# Substitutions in a nanobody against a Spo0E family phosphatase

The target was an aspartyl-phosphate phosphatase Spo0E family protein from Cyanophyceae.

Target sequence: MMRICEIVQQTLKTGYLSIESENQLRLLLQTTKYQLEDLKAFMQLQQSAMTGAVIQESRELRHCVKH

Starting nanobody, numbered sequentially rather than by an antibody scheme: QVQLQESGGGLVQAGGSLRLSCAASGRTSDILGIGWYRQAPGKEREFVATIFSNGPTYYADSVKGRFTISRDNAKNTVYLQMNSLKPEDTAVYYCAALIVSSSGIIIDINGRYGYWGQGTQVTVSS

Modelled complex:
Amino acid sequence: MMRICEIVQQTLKTGYLSIESENQLRLLLQTTKYQLEDLKAFMQLQQSAMTGAVIQESRELRHCVKH
Amino acid sequence: QVQLQESGGGLVQAGGSLRLSCAASGRTSDILGIGWYRQAPGKEREFVATIFSNGPTYYADSVKGRFTISRDNAKNTVYLQMNSLKPEDTAVYYCAALIVSSSGIIIDINGRYGYWGQGTQVTVSS
Repeated sequence: MMRICEIVQQTLKTGYLSIESENQLRLLLQTTKYQLEDLKAFMQLQQSAMTGAVIQESRELRHCVKH
Repeated sequence: QVQLQESGGGLVQAGGSLRLSCAASGRTSDILGIGWYRQAPGKEREFVATIFSNGPTYYADSVKGRFTISRDNAKNTVYLQMNSLKPEDTAVYYCAALIVSSSGIIIDINGRYGYWGQGTQVTVSS
């Protein structure tokens, strides 16, 4: 039900990309015909994760698992 | 699972052009898109352009109108045509694959969990 751009906006507000939200994005990117606005939003989320403005739960869990 | 190899970098005078290539091999069926990123000395890696597998393209504002990303599906190769080059474009250019699968990380920001090339140097002299 949620669109890619809505998930991104929510994630940017919280600064945290949960595993649940990441799974929703994965499903939508694989199964829906997304608009240019959705692609722009997804690229903004990628950039925010690259700069550290958004923390990605799946990455944090992989870091915490072992050395 | 996926290997990316960049080529086409070099030294060019300002105003000149270069074409970078990113050849993908291995398990390429899960690639949602291939993008170009660049890193200048002392700076963080920044986004340049992406082409998604279903066709759409997206560019950073700093390169719009000068750079064009394209794809040759038969060769599993993505190209970055760079025109009207400026000294500010000097950087190591990396290609990266955006992977979407039933499990795994869809955003790979440091090449730890995804697929990045080794980089190709572009130097633009004034």

Every structure and outcome here reflects a model's prediction of the interface, not a laboratory measurement.

## 1. Positions 32, 102 and 109

The first mutant changed the nanobody's leucine 32 to isoleucine, serine 102 to threonine and isoleucine 109 to leucine, and computed binding stayed about level. Neither it nor the starting nanobody could be placed reliably on the target, so there were no contacts to compare. The starting sequence remained the working design.

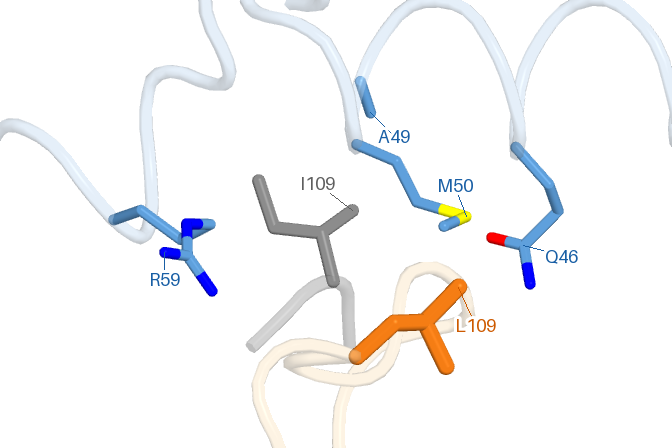
Isoleucine 109 to leucine near target Gln46, Ala49, Met50 and Arg59, with the old side chain gray, the new one orange and target residues blue. In every panel, a dashed line is a polar contact in that particular model; a bond that most other predictions lack is treated as absent in the text.

## 2. Positions 112 and 113

Changing arginine 112 to glutamate and tyrosine 113 to aspartate left predicted affinity much the same. In the CDR3 loop, Glu112 lay against target His63 and Asp113 formed a salt bridge with target Arg62. Those contacts looked chemically sensible but brought no clear benefit, and neither substitution was kept.

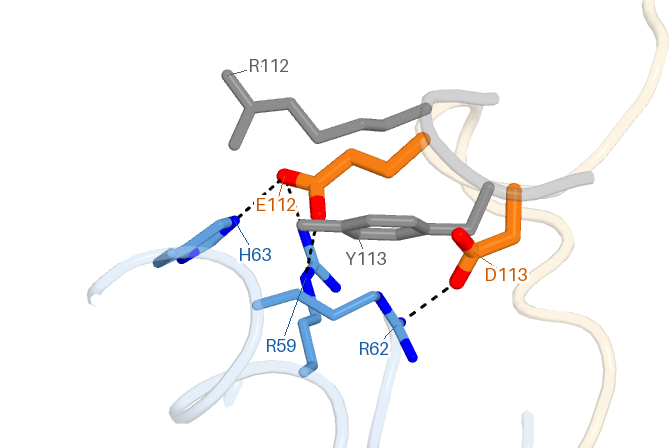
Tyrosine 113 to aspartate and arginine 112 to glutamate, with target Arg59, Arg62 and His63.

## 3. Positions 33 and 107

With glycine 33 changed to tyrosine and isoleucine 107 to leucine, computed binding went up. A defined pose emerged, in which Tyr33 in CDR1 rested on target Phe42 and hydrogen-bonded to target Gln46. Leu107 in CDR3 packed against the same glutamine and made a backbone hydrogen bond to it. Tyrosine offers a ring and a hydroxyl that glycine lacks, but either substitution could have been responsible. Both entered the working design.

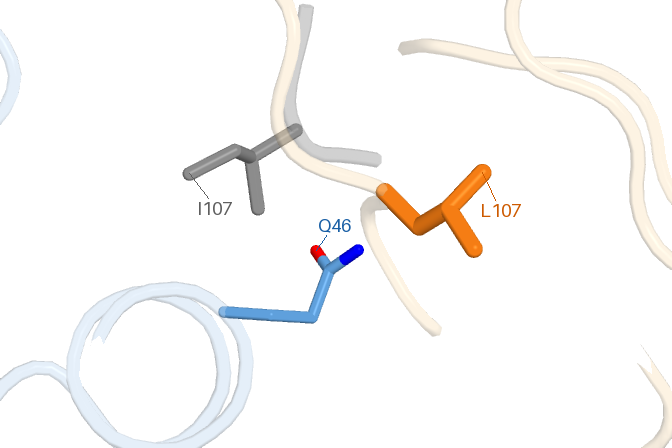
Isoleucine 107 to leucine beside target Gln46, with the old binder laid onto the new pose.

## 4. Positions 32 and 54

Leucine 32 to lysine, paired with asparagine 54 to isoleucine, was predicted to be harmful. Leu32 had touched target Leu29, while Asn54 in CDR2 had hydrogen-bonded to target Tyr34 and the backbone of target Thr31. The mutant had no dependable pose and was dropped. Putting a charge at a greasy contact, removing a hydrogen-bonding amide, or both may have been the cause.

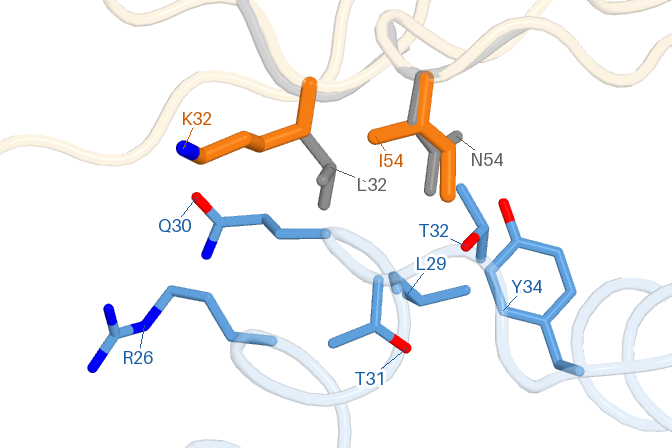
Leucine 32 to lysine and asparagine 54 to isoleucine, overlaid on the earlier pose near target Leu29, Thr31 and Tyr34.

## 5. Position 106

The modelled interaction got stronger when isoleucine 106 was changed to asparagine. Local contacts did not explain this: Ile106 had packed against target Gln46, Ala49 and Gln56 and made a backbone hydrogen bond to Arg59, whereas Asn106 only grazed that arginine.

The benefit may have come from resettling elsewhere. Binder Leu32 reached target Phe42, Val100 reached target Arg26, and framework Tyr37 hydrogen-bonded to target Gln46, although binder Ile105 left Phe42. Asn106 was carried forward.

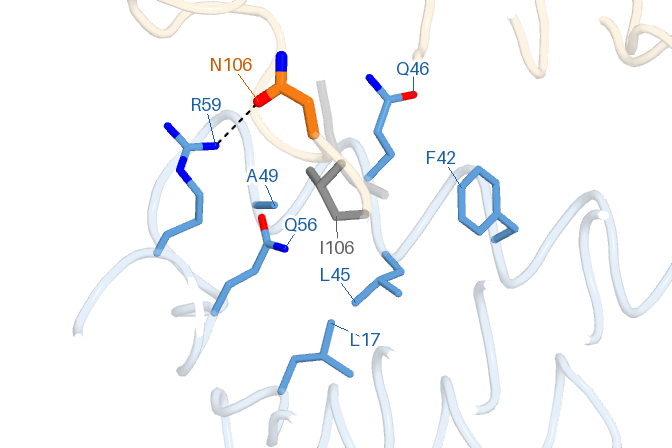
Isoleucine 106 to asparagine among target Gln46, Ala49, Gln56 and Arg59.

## 6. Position 58

Trimming tyrosine 58 to alanine lowered predicted affinity. This CDR2 ring had covered target Lys40 and Met43, and alanine kept no consistent contact. A methyl group was probably too short to reach the nonpolar stretches of those side chains, so Tyr58 stayed.

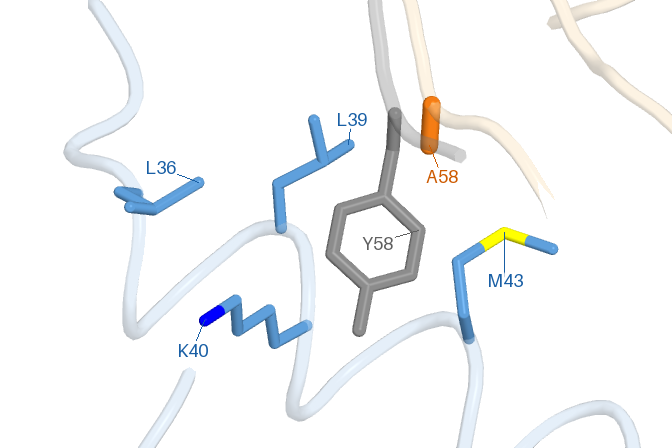
Tyrosine 58 to alanine, with target Leu36, Leu39, Lys40 and Met43.

## 7. Positions 102, 105 and 107

This mutant combined serine 102 to threonine, isoleucine 105 to tyrosine and leucine 107 to aspartate, and computed binding went down sharply. Ser102 had only brushed the target, but Ile105 had packed against target Glu22, Leu25 and Arg26, and Leu107 against target Phe42, Leu45, Gln46, Ala49 and Gln56. No reliable pose survived. Burying a carboxylate in that largely hydrophobic patch was a plausible problem, as was extra bulk at 105, but neither was tested alone.

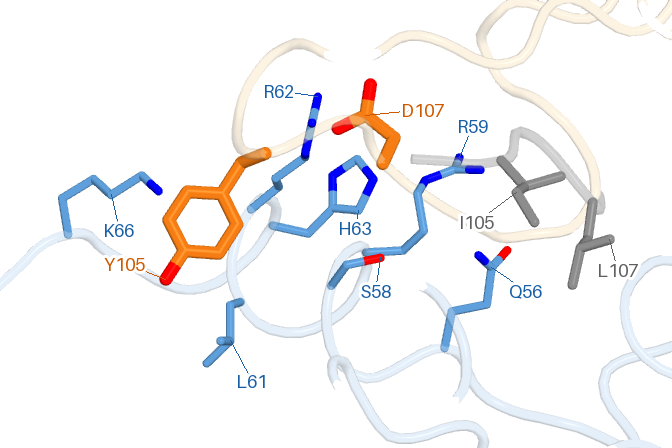
Leucine 107 to aspartate and isoleucine 105 to tyrosine, overlaid on the earlier pose, with target Gln56, Arg59, Arg62 and His63.

## 8. Positions 33, 106 and 107

Tyrosine 33 to asparagine, asparagine 106 to isoleucine and leucine 107 to isoleucine together made the modelled interaction far weaker. They removed the ring that had met target Phe42, Met43 and Gln46, and returned CDR3 to its starting sequence. Like the starting nanobody it now resembled, this mutant could not be placed with confidence, and it was discarded.

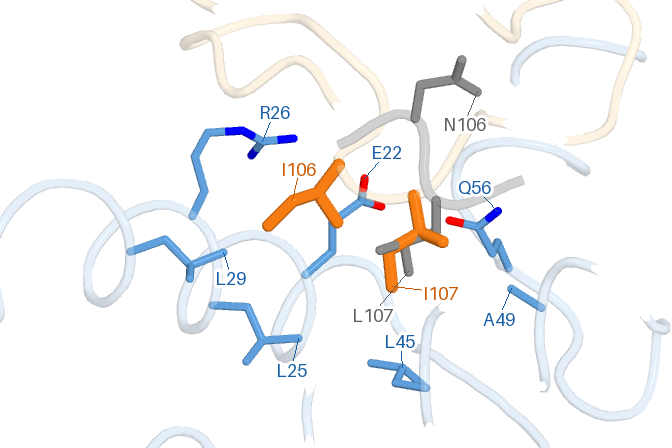
Leucine 107 to isoleucine and asparagine 106 to isoleucine, with target Leu25, Leu29, Leu45 and Ala49.

## 9. Positions 52, 102 and 109

Changing phenylalanine 52 to tyrosine, serine 102 to alanine and isoleucine 109 to leucine was predicted to be harmless. Tyr52 in CDR2 held on to target Leu39 and Phe42 but lost Met43. Leu109 kept target Met50 and added Gln46, while Ala102 made no lasting contact. Similar side chains seemed to do similar jobs, and the working design was unchanged.

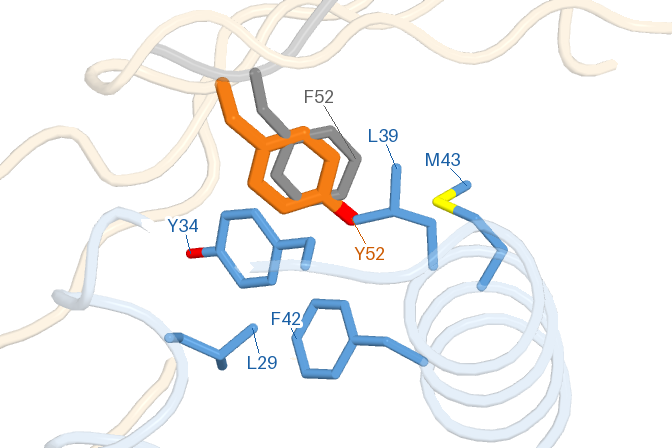
Phenylalanine 52 to tyrosine, with target Leu39, Phe42 and Met43.

## 10. Positions 100 and 109

After valine 100 was changed to leucine and isoleucine 109 to threonine, predicted affinity was lower. Val100 had sat against target Arg26 and Gln30, and Ile109 against target Met50. The mutant's pose was uncertain, and it was set aside. Leucine may have crowded its site, or the smaller, more polar threonine may have suited methionine poorly.

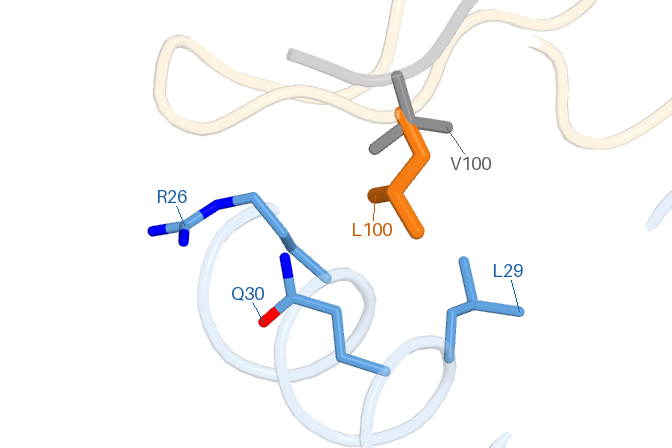
Valine 100 to leucine near target Arg26, Leu29 and Gln30.

## 11. Positions 33 and 105

Tyrosine 33 to serine with isoleucine 105 to leucine hardly moved computed binding. Ser33 gave up the contacts with target Phe42, Met43 and Gln46. Leu105 lost packing against target Leu25 and Arg26 but added a backbone hydrogen bond to Arg59. New contacts from binder Phe52 and Asn54 around target Leu29 and Tyr34 may have compensated. The pair was not kept, though it suggested that Tyr33 was replaceable here.

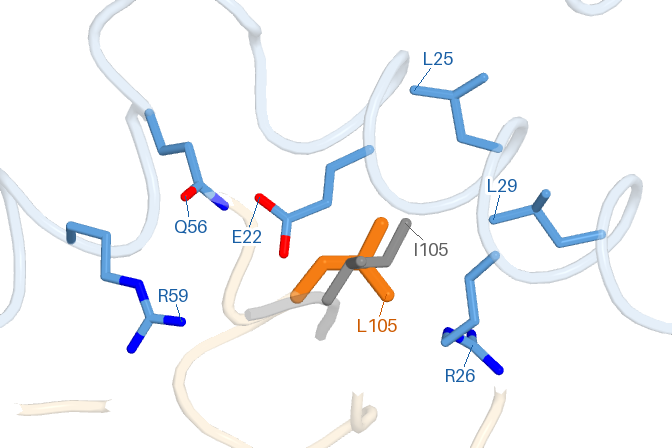
Isoleucine 105 to leucine, with target Glu22, Leu25, Arg26, Gln56 and Arg59.

## 12. Position 108

Switching aspartate 108 to isoleucine left the modelled interaction about as strong as before. This CDR3 residue traded packing against target Ala49 and Met50 for packing and a backbone hydrogen bond at Gln46. Binder Tyr33 and Tyr37 meanwhile lost their hydrogen bonds to that glutamine. Gains and losses apparently cancelled, and Asp108 stayed.

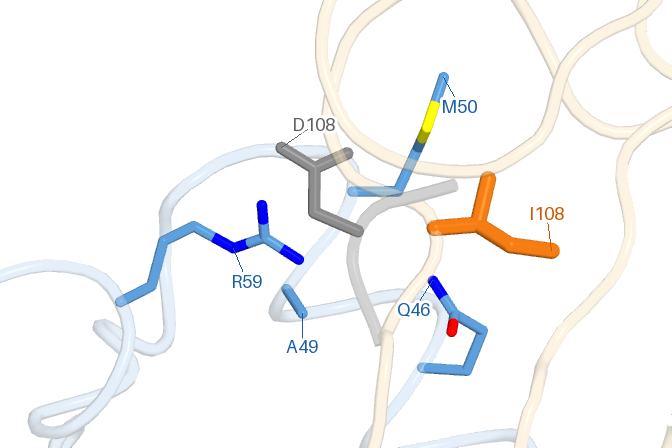
Aspartate 108 to isoleucine beside target Gln46, Ala49, Met50 and Arg59.

## 13. Position 58

Tyrosine 58 to tryptophan was predicted to be harmless but was not adopted. The larger ring still covered target Lys40 and Met43 and also reached Leu36. Read alongside the alanine mutant, this suggested that the site favored an aromatic surface and that tyrosine already supplied enough.

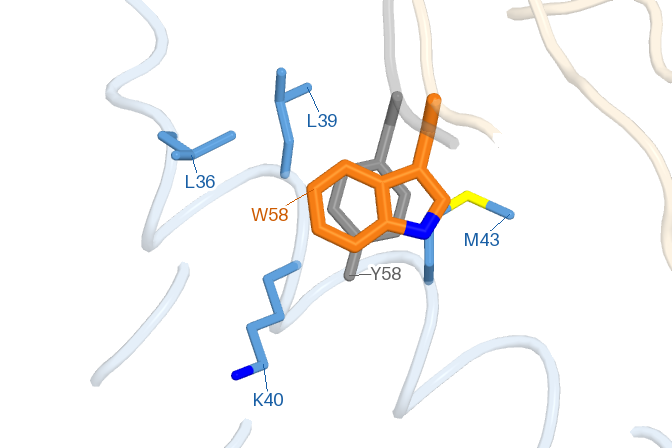
Tyrosine 58 to tryptophan, with target Leu36, Leu39, Lys40 and Met43.

## 14. Positions 58 and 113

Changing both tyrosine 58 and tyrosine 113 to arginine sent computed binding down. Arg58 kept target Lys40 but lost Met43, and Arg113 lost the tyrosine's faint contact with target Arg59. Binder Tyr33 and Tyr37 shed contacts too. Each substitution put positive charge near a basic target residue, so repulsion may have contributed. Neither was retained.

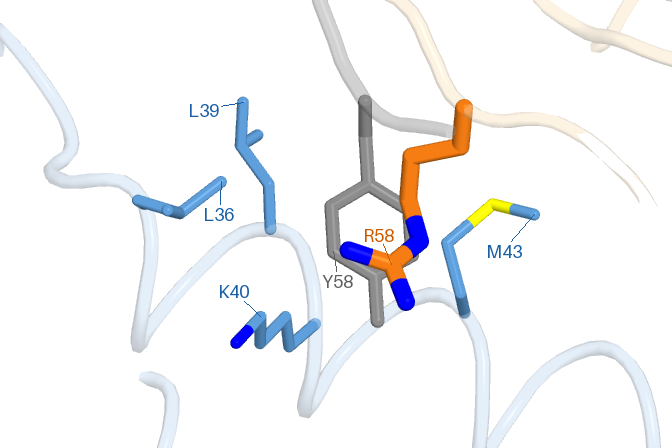
Tyrosine 58 to arginine, with target Leu36, Leu39, Lys40 and Met43.

## 15. Position 104

Glycine 104 to tyrosine was predicted to be helpful. The glycine had merely skimmed target Glu22 and Arg26, whereas the new ring lay against target Arg62, and aromatic rings often pair well with arginine. Elsewhere in CDR3, Ser102 gained a backbone hydrogen bond to target Arg26 and Asp108 a salt bridge with target Arg59, so the loop may have seated better overall. Tyr104 joined the working design.

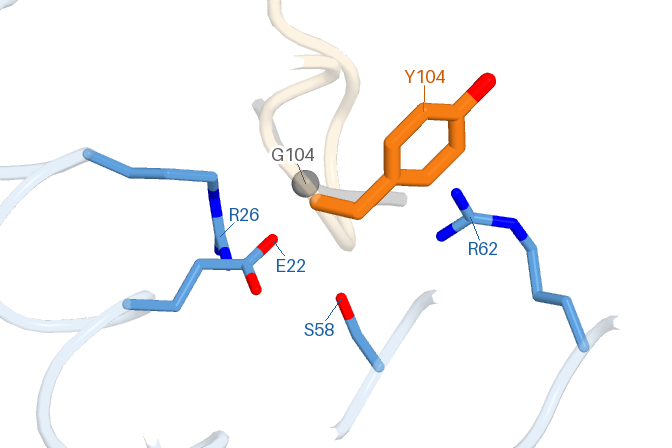
Glycine 104 to tyrosine, with target Glu22, Arg26, Ser58 and Arg62.

## 16. Positions 56, 106 and 113

With proline 56 changed to glycine, asparagine 106 to isoleucine and tyrosine 113 to aspartate, predicted affinity was far higher. Where Asn106 had scarcely reached the target, Ile106 nestled among target Leu17, Gln46, Ala49, Met50 and Gln56 and made a backbone hydrogen bond to Arg59. Asp113 replaced tyrosine's packing against target Arg59 and hydrogen bond to His63 with a salt bridge to Arg59. Gly56 in CDR2 gave up most of proline's contact with target Tyr34 and Leu39.

All three were carried forward, with the credit unresolved. Isoleucine had fared worse than asparagine in mutant 5, so its value probably depended on the surrounding residues.

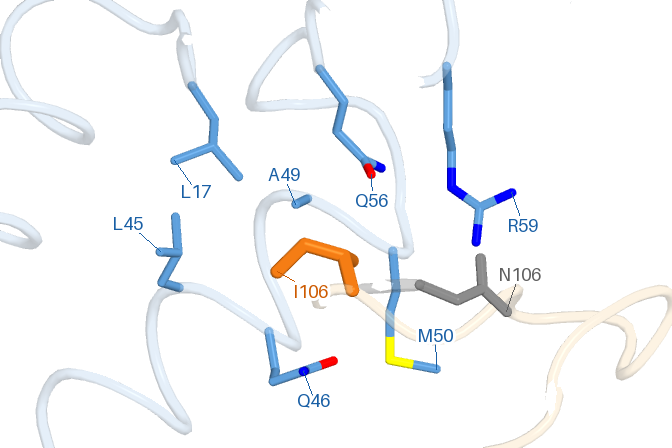
Asparagine 106 to isoleucine among target Leu17, Gln46, Ala49, Met50, Gln56 and Arg59.

## 17. Position 113

Aspartate 113 to leucine made the modelled interaction much weaker. Leucine still touched target Arg59 but could not form the salt bridge, and binder Leu32 and Asn54 also lost contacts. Because the two side chains are broadly similar in shape, charge was the likely difference. Asp113 stayed.

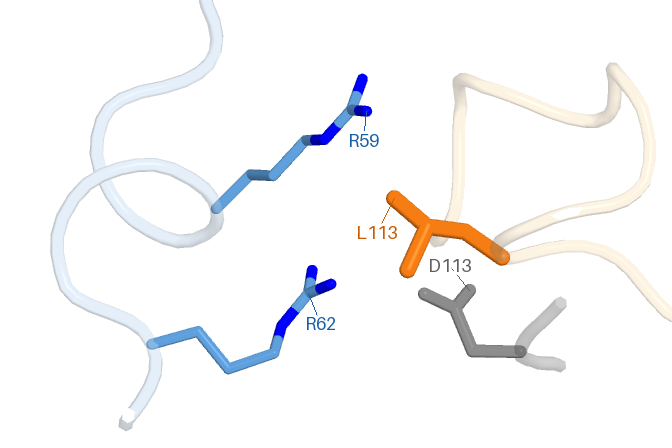
Aspartate 113 to leucine beside target Arg59 and Arg62.

## 18. Position 106

When isoleucine 106 was changed to tyrosine, computed binding went down steeply. The ring reached target Leu25, Phe42 and Leu45 and hydrogen-bonded to the Phe42 backbone, but it left Met50 and Gln56. Binder Ile105 lost its backbone hydrogen bond to target Gln46, and Asn54 lost its contacts with target Thr32 and the Tyr34 backbone. The bulkier residue probably made room at the expense of the wider interface, and it was rejected.

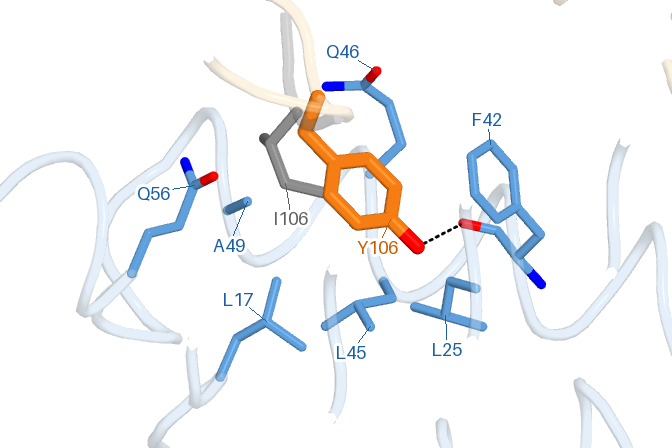
Isoleucine 106 to tyrosine, with target Leu17, Leu25, Phe42, Leu45 and Gln46.

## What the predictions favor

The best design was mutant 16, with predicted affinity far above the start. Its net substitutions were glycine 33 to tyrosine, proline 56 to glycine, glycine 104 to tyrosine, isoleucine 107 to leucine and tyrosine 113 to aspartate.

Final sequence: QVQLQESGGGLVQAGGSLRLSCAASGRTSDILYIGWYRQAPGKEREFVATIFSNGGTYYADSVKGRFTISRDNAKNTVYLQMNSLKPEDTAVYYCAALIVSSSYIILDINGRDGYWGQGTQVTVSS

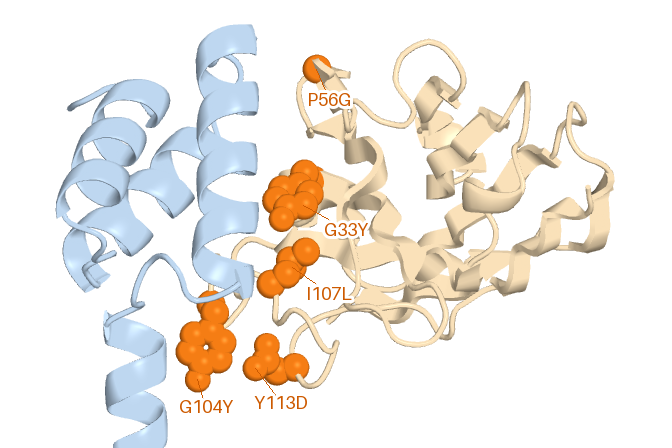
The whole final complex, with the target pale blue, the binder pale orange and side chains that differ from the start as orange spheres.

The predictions favored an aliphatic stretch in CDR3, with Ile105 against target Leu25, Leu29 and Phe42, Ile106 against target Leu17, Ala49 and Met50, and Leu107 and Ile109 beside that methionine. Backbone hydrogen bonds tied the loop to target Glu22, Arg26, Gln46 and Arg59.

The target's basic patch suited an aromatic ring at binder position 104, against Arg62, and an acid at 113, against Arg59. Single substitutions supported both, although Asp113 had brought no gain when paired with Glu112 in the starting nanobody.

Along the target helix from Leu39 to Gln46, the models placed aromatic rings at binder positions 33, 52 and 58, with the clearest support at 58. Binder Asn54 supplied a polar partner for target Tyr34.

The clearest things to avoid were tyrosine at 106, a nonpolar replacement for Asp113 and a very small residue at 58. Combined mutants argued less directly against charges at 32, 58 and 107. Extra contacts at one position were no guarantee of better computed binding, since they could cost contacts elsewhere.